Substitutions in a minibinder against a bacterial ChrR-like cupin

A loop glutamate, close in sequence to an aspartate, marks an acidic edge of the site on the target, a bacterial ChrR-like cupin domain-containing protein. The rest of the site mixes hydrophobic and polar residues on strands and loops. All structures and binding outcomes described here come from computation, and none has been measured.

Target sequence: MHPEIIAQEGYTAVSVDESPVRELFPGIRVRPLWTGTTGAHANVLEMDPGTSWPHRDVHEPGPEEVYVVAGTFNDGARDYPAGTFLHAPAGSWHVPSTTTGCTLFVFYPEG

Starting binder sequence: MTKEEKKEKAKLKKELRALKRELMKKTAGNPEVQLDFYYKIKMLLDNDDTSIEELEYYIEIFKAALKSDNIKKYLLQ

Modelled complex:
Amino acid sequence: MHPEIIAQEGYTAVSVDESPVRELFPGIRVRPLWTGTTGAHANVLEMDPGTSWPHRDVHEPGPEEVYVVAGTFNDGARDYPAGTFLHAPAGSWHVPSTTTGCTLFVFYPEG
Amino acid sequence: MTKEEKKEKAKLKKELRALKRELMKKTAGNPEVQLDFYYKIKMLLDNDDTSIEELEYYIEIFKAALKSDNIKKYLLQ
């Protein structure tokens, strides 16, 4: 057993079920997981069935890394099932939507 | 929208992006506070219909938030 692991500065664990939740748009929620000292951060994004982002989702200053945890995510062009990883480069954009509902892990390495 | 208005809006959004970078660093380690600033700024930047007046208003609020020891008082709905 290695109890020193969790004593390391900045070593954290968060349960999504216990994370605070913020509704961004009707039926679309974000749950924060982690924030780093440079402004990098990670969240879970939950979208109810039949929801859409109401405008462009622009990725800046850096990229957005997306993993589809559950359901099917549509970026405005294609459907992506659970198990899909998307790298959206800095300056790119999409218009998230879902017919089925989806759960996404999102990471912003540069904010 | 006129050419002059487009130029002014782009200038304000560039300033807002620089403020976003500083606010993300200042709120690092406090994910709930960071999330509030992050999404408010993102909605202002990503929405083409955000007015020059709204951009100017929030830029002043965010500048004040960066200077404050109590950044939570600048949290927006």

The 77-residue binder meets the target mainly through helix 2, with help from helix 1 and the loop between them. Each variant is made from the parent, the best design so far, and compared with it. Residues belong to the binder unless identified as the target's.

D46E in helix 2 with N47M in the following loop is inferior by the score. E46 keeps the hydrogen bond to the backbone of target V58, and both new side chains rest against target H55. The longer acid still lies near target D57, so charge repulsion probably persists, but the contacts do not explain the decline.

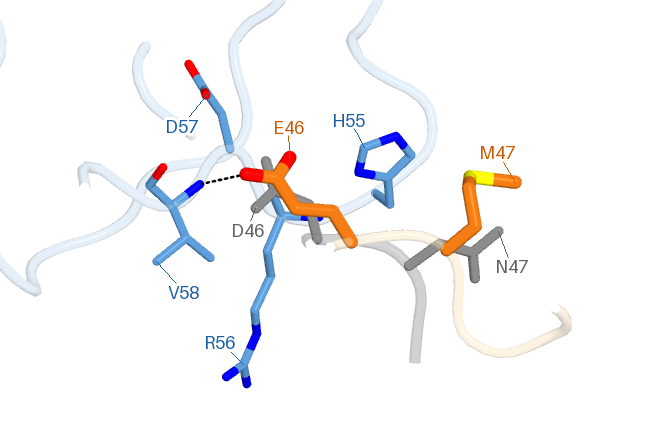
D46E and N47M beside target H55, D57 and V58, with old side chains gray, new ones orange and target residues blue. Dashes in these pictures mark polar contacts in a single prediction; the text counts only contacts that most of the models share.

M24G in helix 1 with E32D in helix 2 leaves the score essentially unchanged, and the starting design remains the parent. Position 24 only grazes target G39 either way, and the shorter acid still reaches target P20. Added contacts from L35 to target R22 and from Y38 to target G39 bring no net benefit.

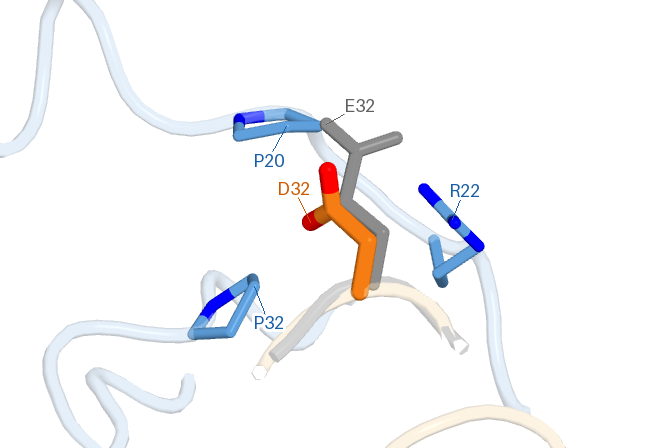
E32D with target P20, R22 and P32.

E32R with K42Q is far inferior by the score, and no reliable complex is predicted. In the parent, E32 lies against target P20, while K42 forms a salt bridge with target D57 and a hydrogen bond to the backbone of target V58. Neutral glutamine cannot keep that salt bridge, though the charge reversal at 32 may also contribute.

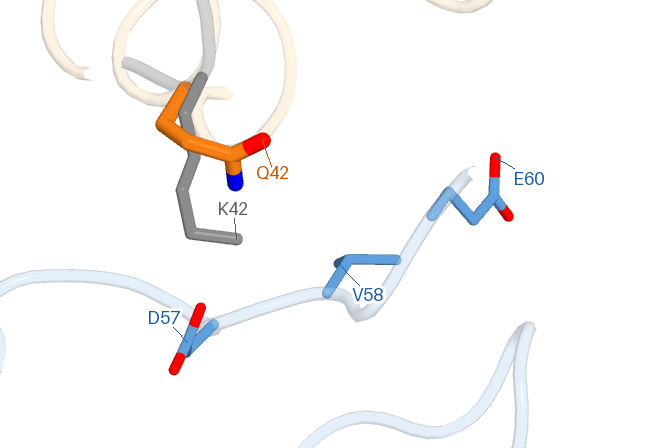
K42Q with target D57, V58 and E60.

Combining G29N and D36K gives a far inferior score and an uncertain binding mode. G29 only brushes target T35, whereas D36 forms a salt bridge with target R22. Lysine would face that arginine with a like charge, and losing glycine may also strain the loop.

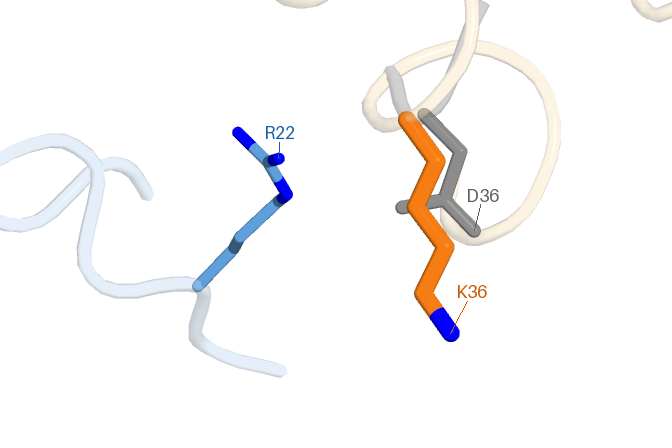
D36K with target R22.

E8Q with M43F is superior by the score and becomes the parent. Position 8, in helix 1, has no lasting target contact before or after. In helix 2, M43 touches target L24 and F25, and F43 keeps both while reaching target W53 and H55. The ring plausibly fills this largely aromatic pocket better, although neither substitution is tested alone.

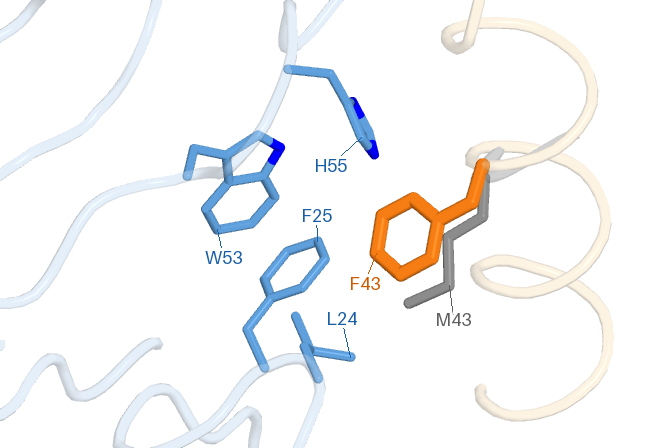
M43F with target L24, F25, W53 and H55.

The variant carrying K20E and Y38N is far inferior to this new parent and cannot be placed reliably on the target. K20 in helix 1 donates a hydrogen bond to the backbone of target E60, and Y38 leans on target H41. Glutamate would bring an acid toward an acid, while asparagine offers much less packing surface than tyrosine.

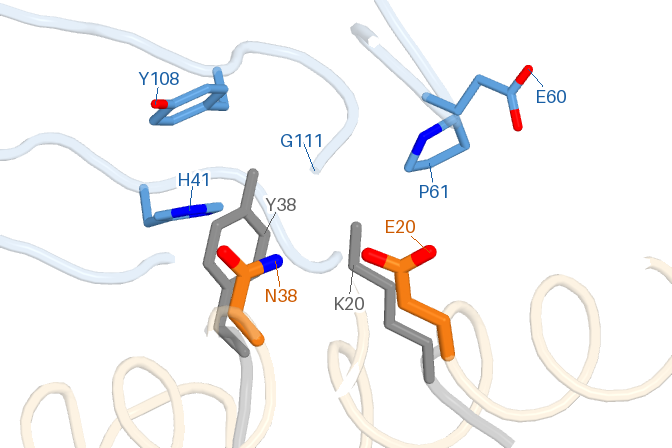
Y38N and K20E with target H41, E60, P61 and Y108.

K20H with Y39G also scores as far inferior, with no dependable pose. Glycine removes the ring that covers target L24 and V30 and may weaken helix 2. Histidine may also be too short to reach the backbone of target E60 as lysine does.

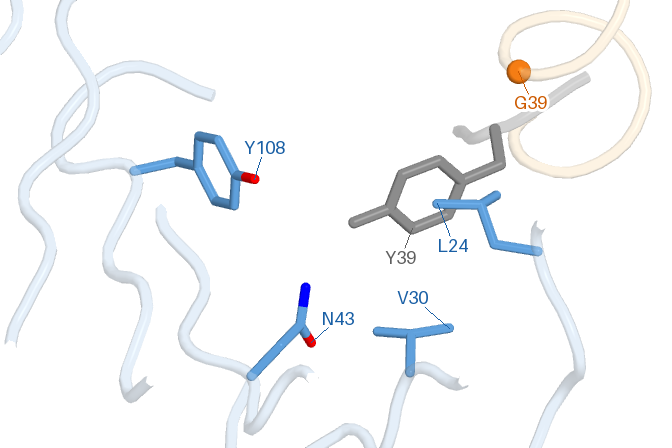
Y39G with target L24, V30, N43 and Y108.

Q34Y together with D46W is far inferior by the score, and the arrangement of the complex is unresolved. The parent's Q34 sits against target T35, and D46 packs against target V58 and hydrogen-bonds to its backbone. The bulky rings may crowd these positions, but their effects cannot be separated.

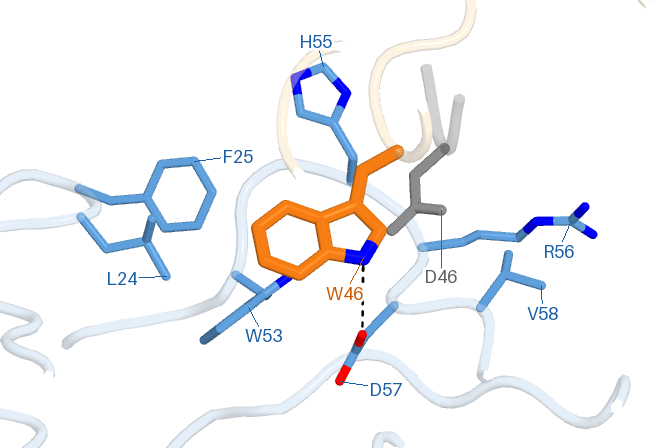
D46W with target W53, H55, D57 and V58.

With L35S and Y38H, the score is about level, and the parent is kept. Leucine touches target R22, V30 and P32, of which serine retains only P32, while histidine preserves the ring contact with target H41. P31 gains target L33 and W34, E32 gains target R22, and K20 loses its hydrogen bond, so gains and losses may cancel.

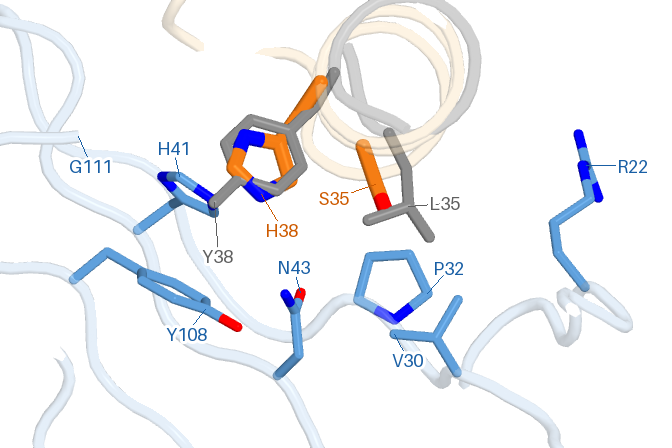
L35S and Y38H with target R22, V30, P32 and H41.

A28Y with Q34N earns a superior score, and both are carried forward. In the connecting loop, tyrosine adds target T35 to alanine's contact with target T37, while the shorter N34 lets go of T35. Y39 gains a hydrogen bond to target N43, although K20, P31 and E32 lose their respective contacts with target E60, P32 and P20. The benefit may come from this resettling of the interface.

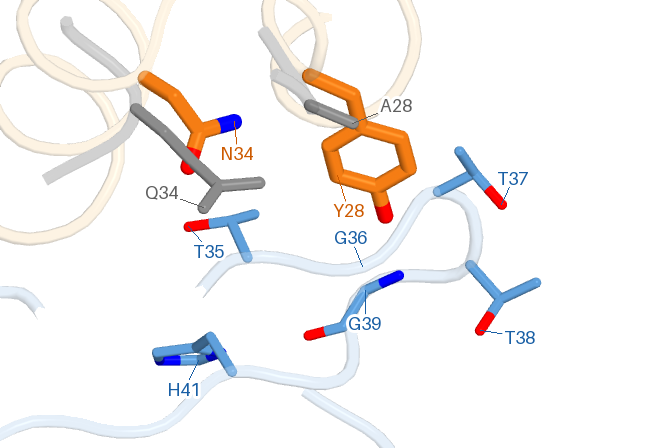
A28Y and Q34N with target T35, T37 and H41.

Y28A, a reversion, paired with L35S is superior by the score and supplies the next parent. A28 keeps target T37 but gives up T35, and S35 keeps target P32 but gives up R22. The G29 backbone now hydrogen-bonds to target T35, K25 meets target T38, and K20 regains the backbone of target E60. Smaller side chains may let the binder seat more closely, though L35S brought no gain in its earlier pairing.

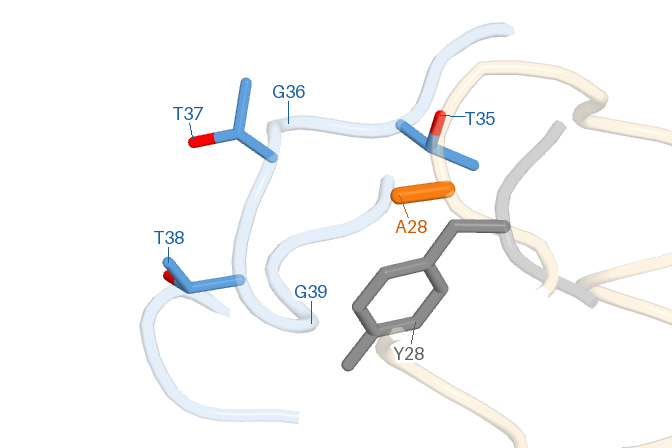
Y28A with target T35, G36, T37 and T38.

A28S with L45P proves far inferior by the score and yields no trustworthy complex. L45 scarcely reaches target E60, so the likelier cause is proline interrupting the backbone hydrogen bonding of helix 2. A cost from placing polar serine against target T37 cannot be excluded.

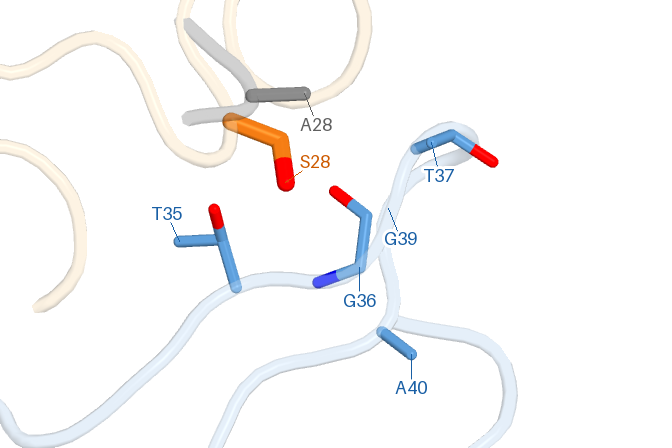
A28S, laid onto the parent's pose, with target T35, G36 and T37.

For K20E with N34Y, the score is far inferior. Y34 keeps the contact that N34 makes with target T35 in this parent, and adds target H41 and a hydrogen bond to the backbone of target G39. However, E20 leaves target E60, and R17, K25 and A28 lose their packing against target E60, T38 and T37. Repulsion between the acids may displace helix 1, consistent with the earlier K20E variant, though tyrosine at 34 has also appeared in a far inferior pair.

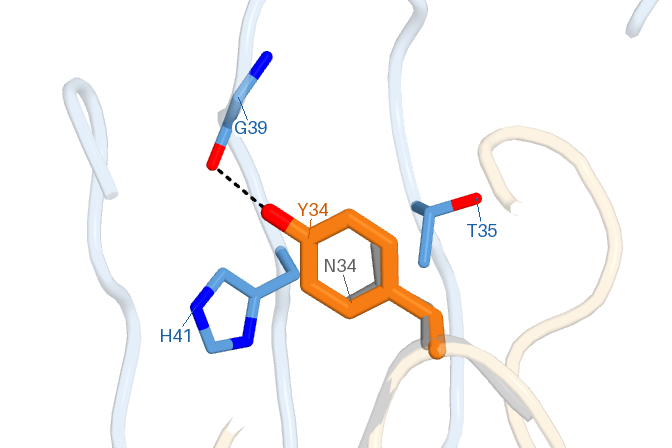
N34Y with target T35, G39 and H41.

Y39K with L45R is far inferior by the score, leaving the binder's placement in doubt. Y39 covers target L24 and V30 and hydrogen-bonds to target N43, so lysine would put a charge on a mostly nonpolar patch. That fits the Y39G result, although arginine at the peripheral position 45 may share responsibility.

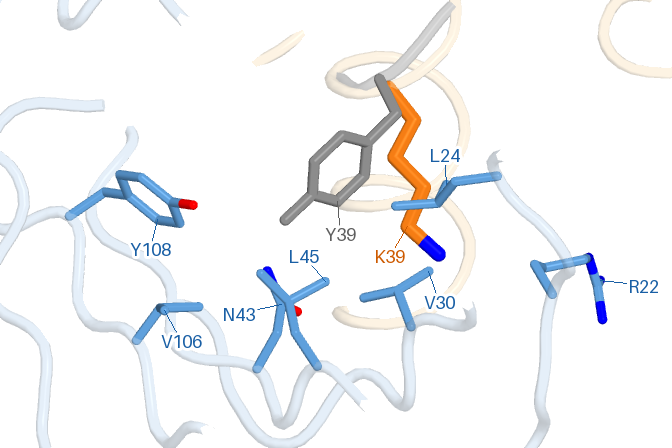
Y39K, laid onto the parent's pose, with target L24, V30 and N43.

A28D and P31M together give an inferior score. Aspartate only skims target T35, G36 and T37, where alanine rests firmly on T37. Methionine keeps proline's contacts with target P32, L33 and W34 but loses target T35. The G29 hydrogen bond disappears, as do the contacts of K25 with target T38 and Y38 with target Y108, suggesting a looser fit around the loop.

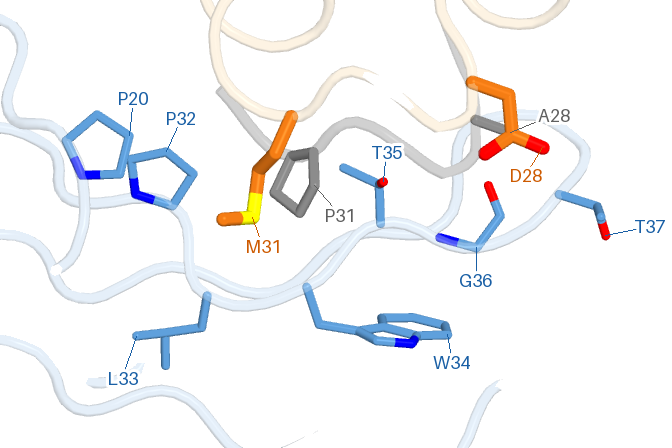
P31M and A28D with target P32, L33, W34, T35 and T37.

R17E with D46L is far inferior by the score. E17 loses arginine's salt bridge and packing with target E60. L46 touches target H55 and V58 but lacks aspartate's hydrogen bond to the V58 backbone, and N47 leaves target H55. Any relief from removing an acid near target D57 and E60 appears to be outweighed.

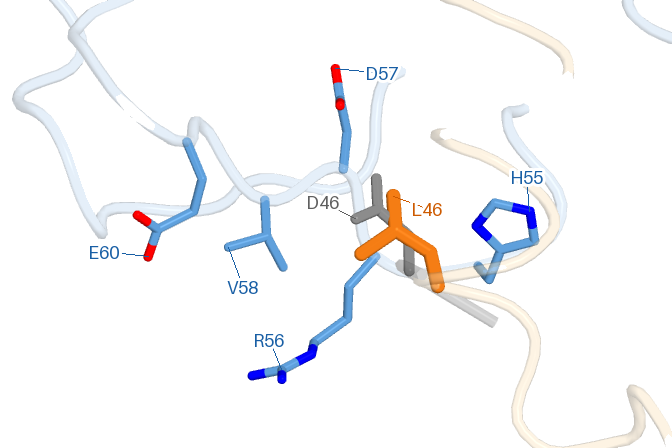
D46L with target H55, D57, V58 and E60.

K25S with the reversion F43M scores as far inferior, and no convincing pose emerges. The substitutions shorten the side chain that meets target T38 and remove the ring lying among target L24, F25, W53 and H55. Methionine supported a pose in the starting design, so K25S or the intervening substitutions probably contribute.

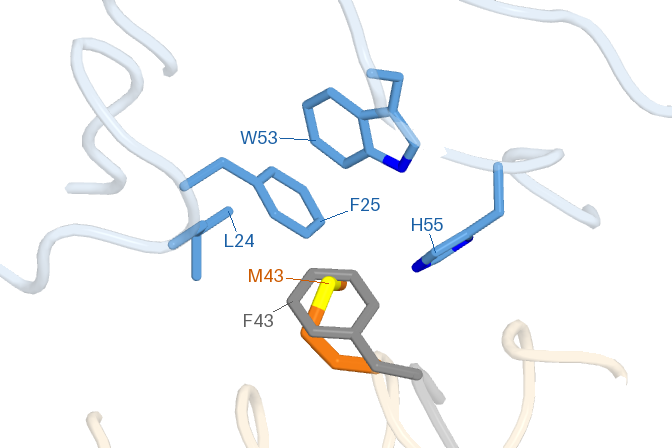
F43M with target L24, F25, W53 and H55.

The best design overall is the parent produced by Y28A with L35S. It differs from the start by E8Q, Q34N, L35S and M43F, is far superior to it by the score, and has a confidently predicted interface.

Final binder sequence: MTKEEKKQKAKLKKELRALKRELMKKTAGNPEVNSDFYYKIKFLLDNDDTSIEELEYYIEIFKAALKSDNIKKYLLQ

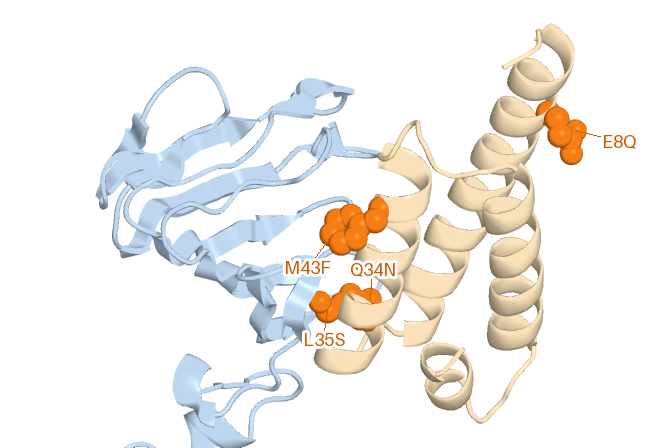
The whole final complex, with the target pale blue, the binder pale orange and side chains that differ from the start as orange spheres.

The predictions favor a helix with an aromatic center: phenylalanine at 43 for target L24, F25, W53 and H55, tyrosine at 39 for target L24, V30 and N43, and a ring at 38 for target H41. Around it they favor complementary charges, with R17, K20 and K42 facing the target's acidic loop from D57 to E60, and D36 facing target R22. No tested replacement of D46, which bonds to the backbone of target V58, appears in a superior variant. Along target P32 to T38, they favor the compact combination of A28, G29, P31, N34 and S35, supported by the long side chain of K25. Because substitutions come in pairs, these preferences remain inferences. The changes to avoid for predicted binding are reversing the paired charges, removing the central rings and placing proline within helix 2.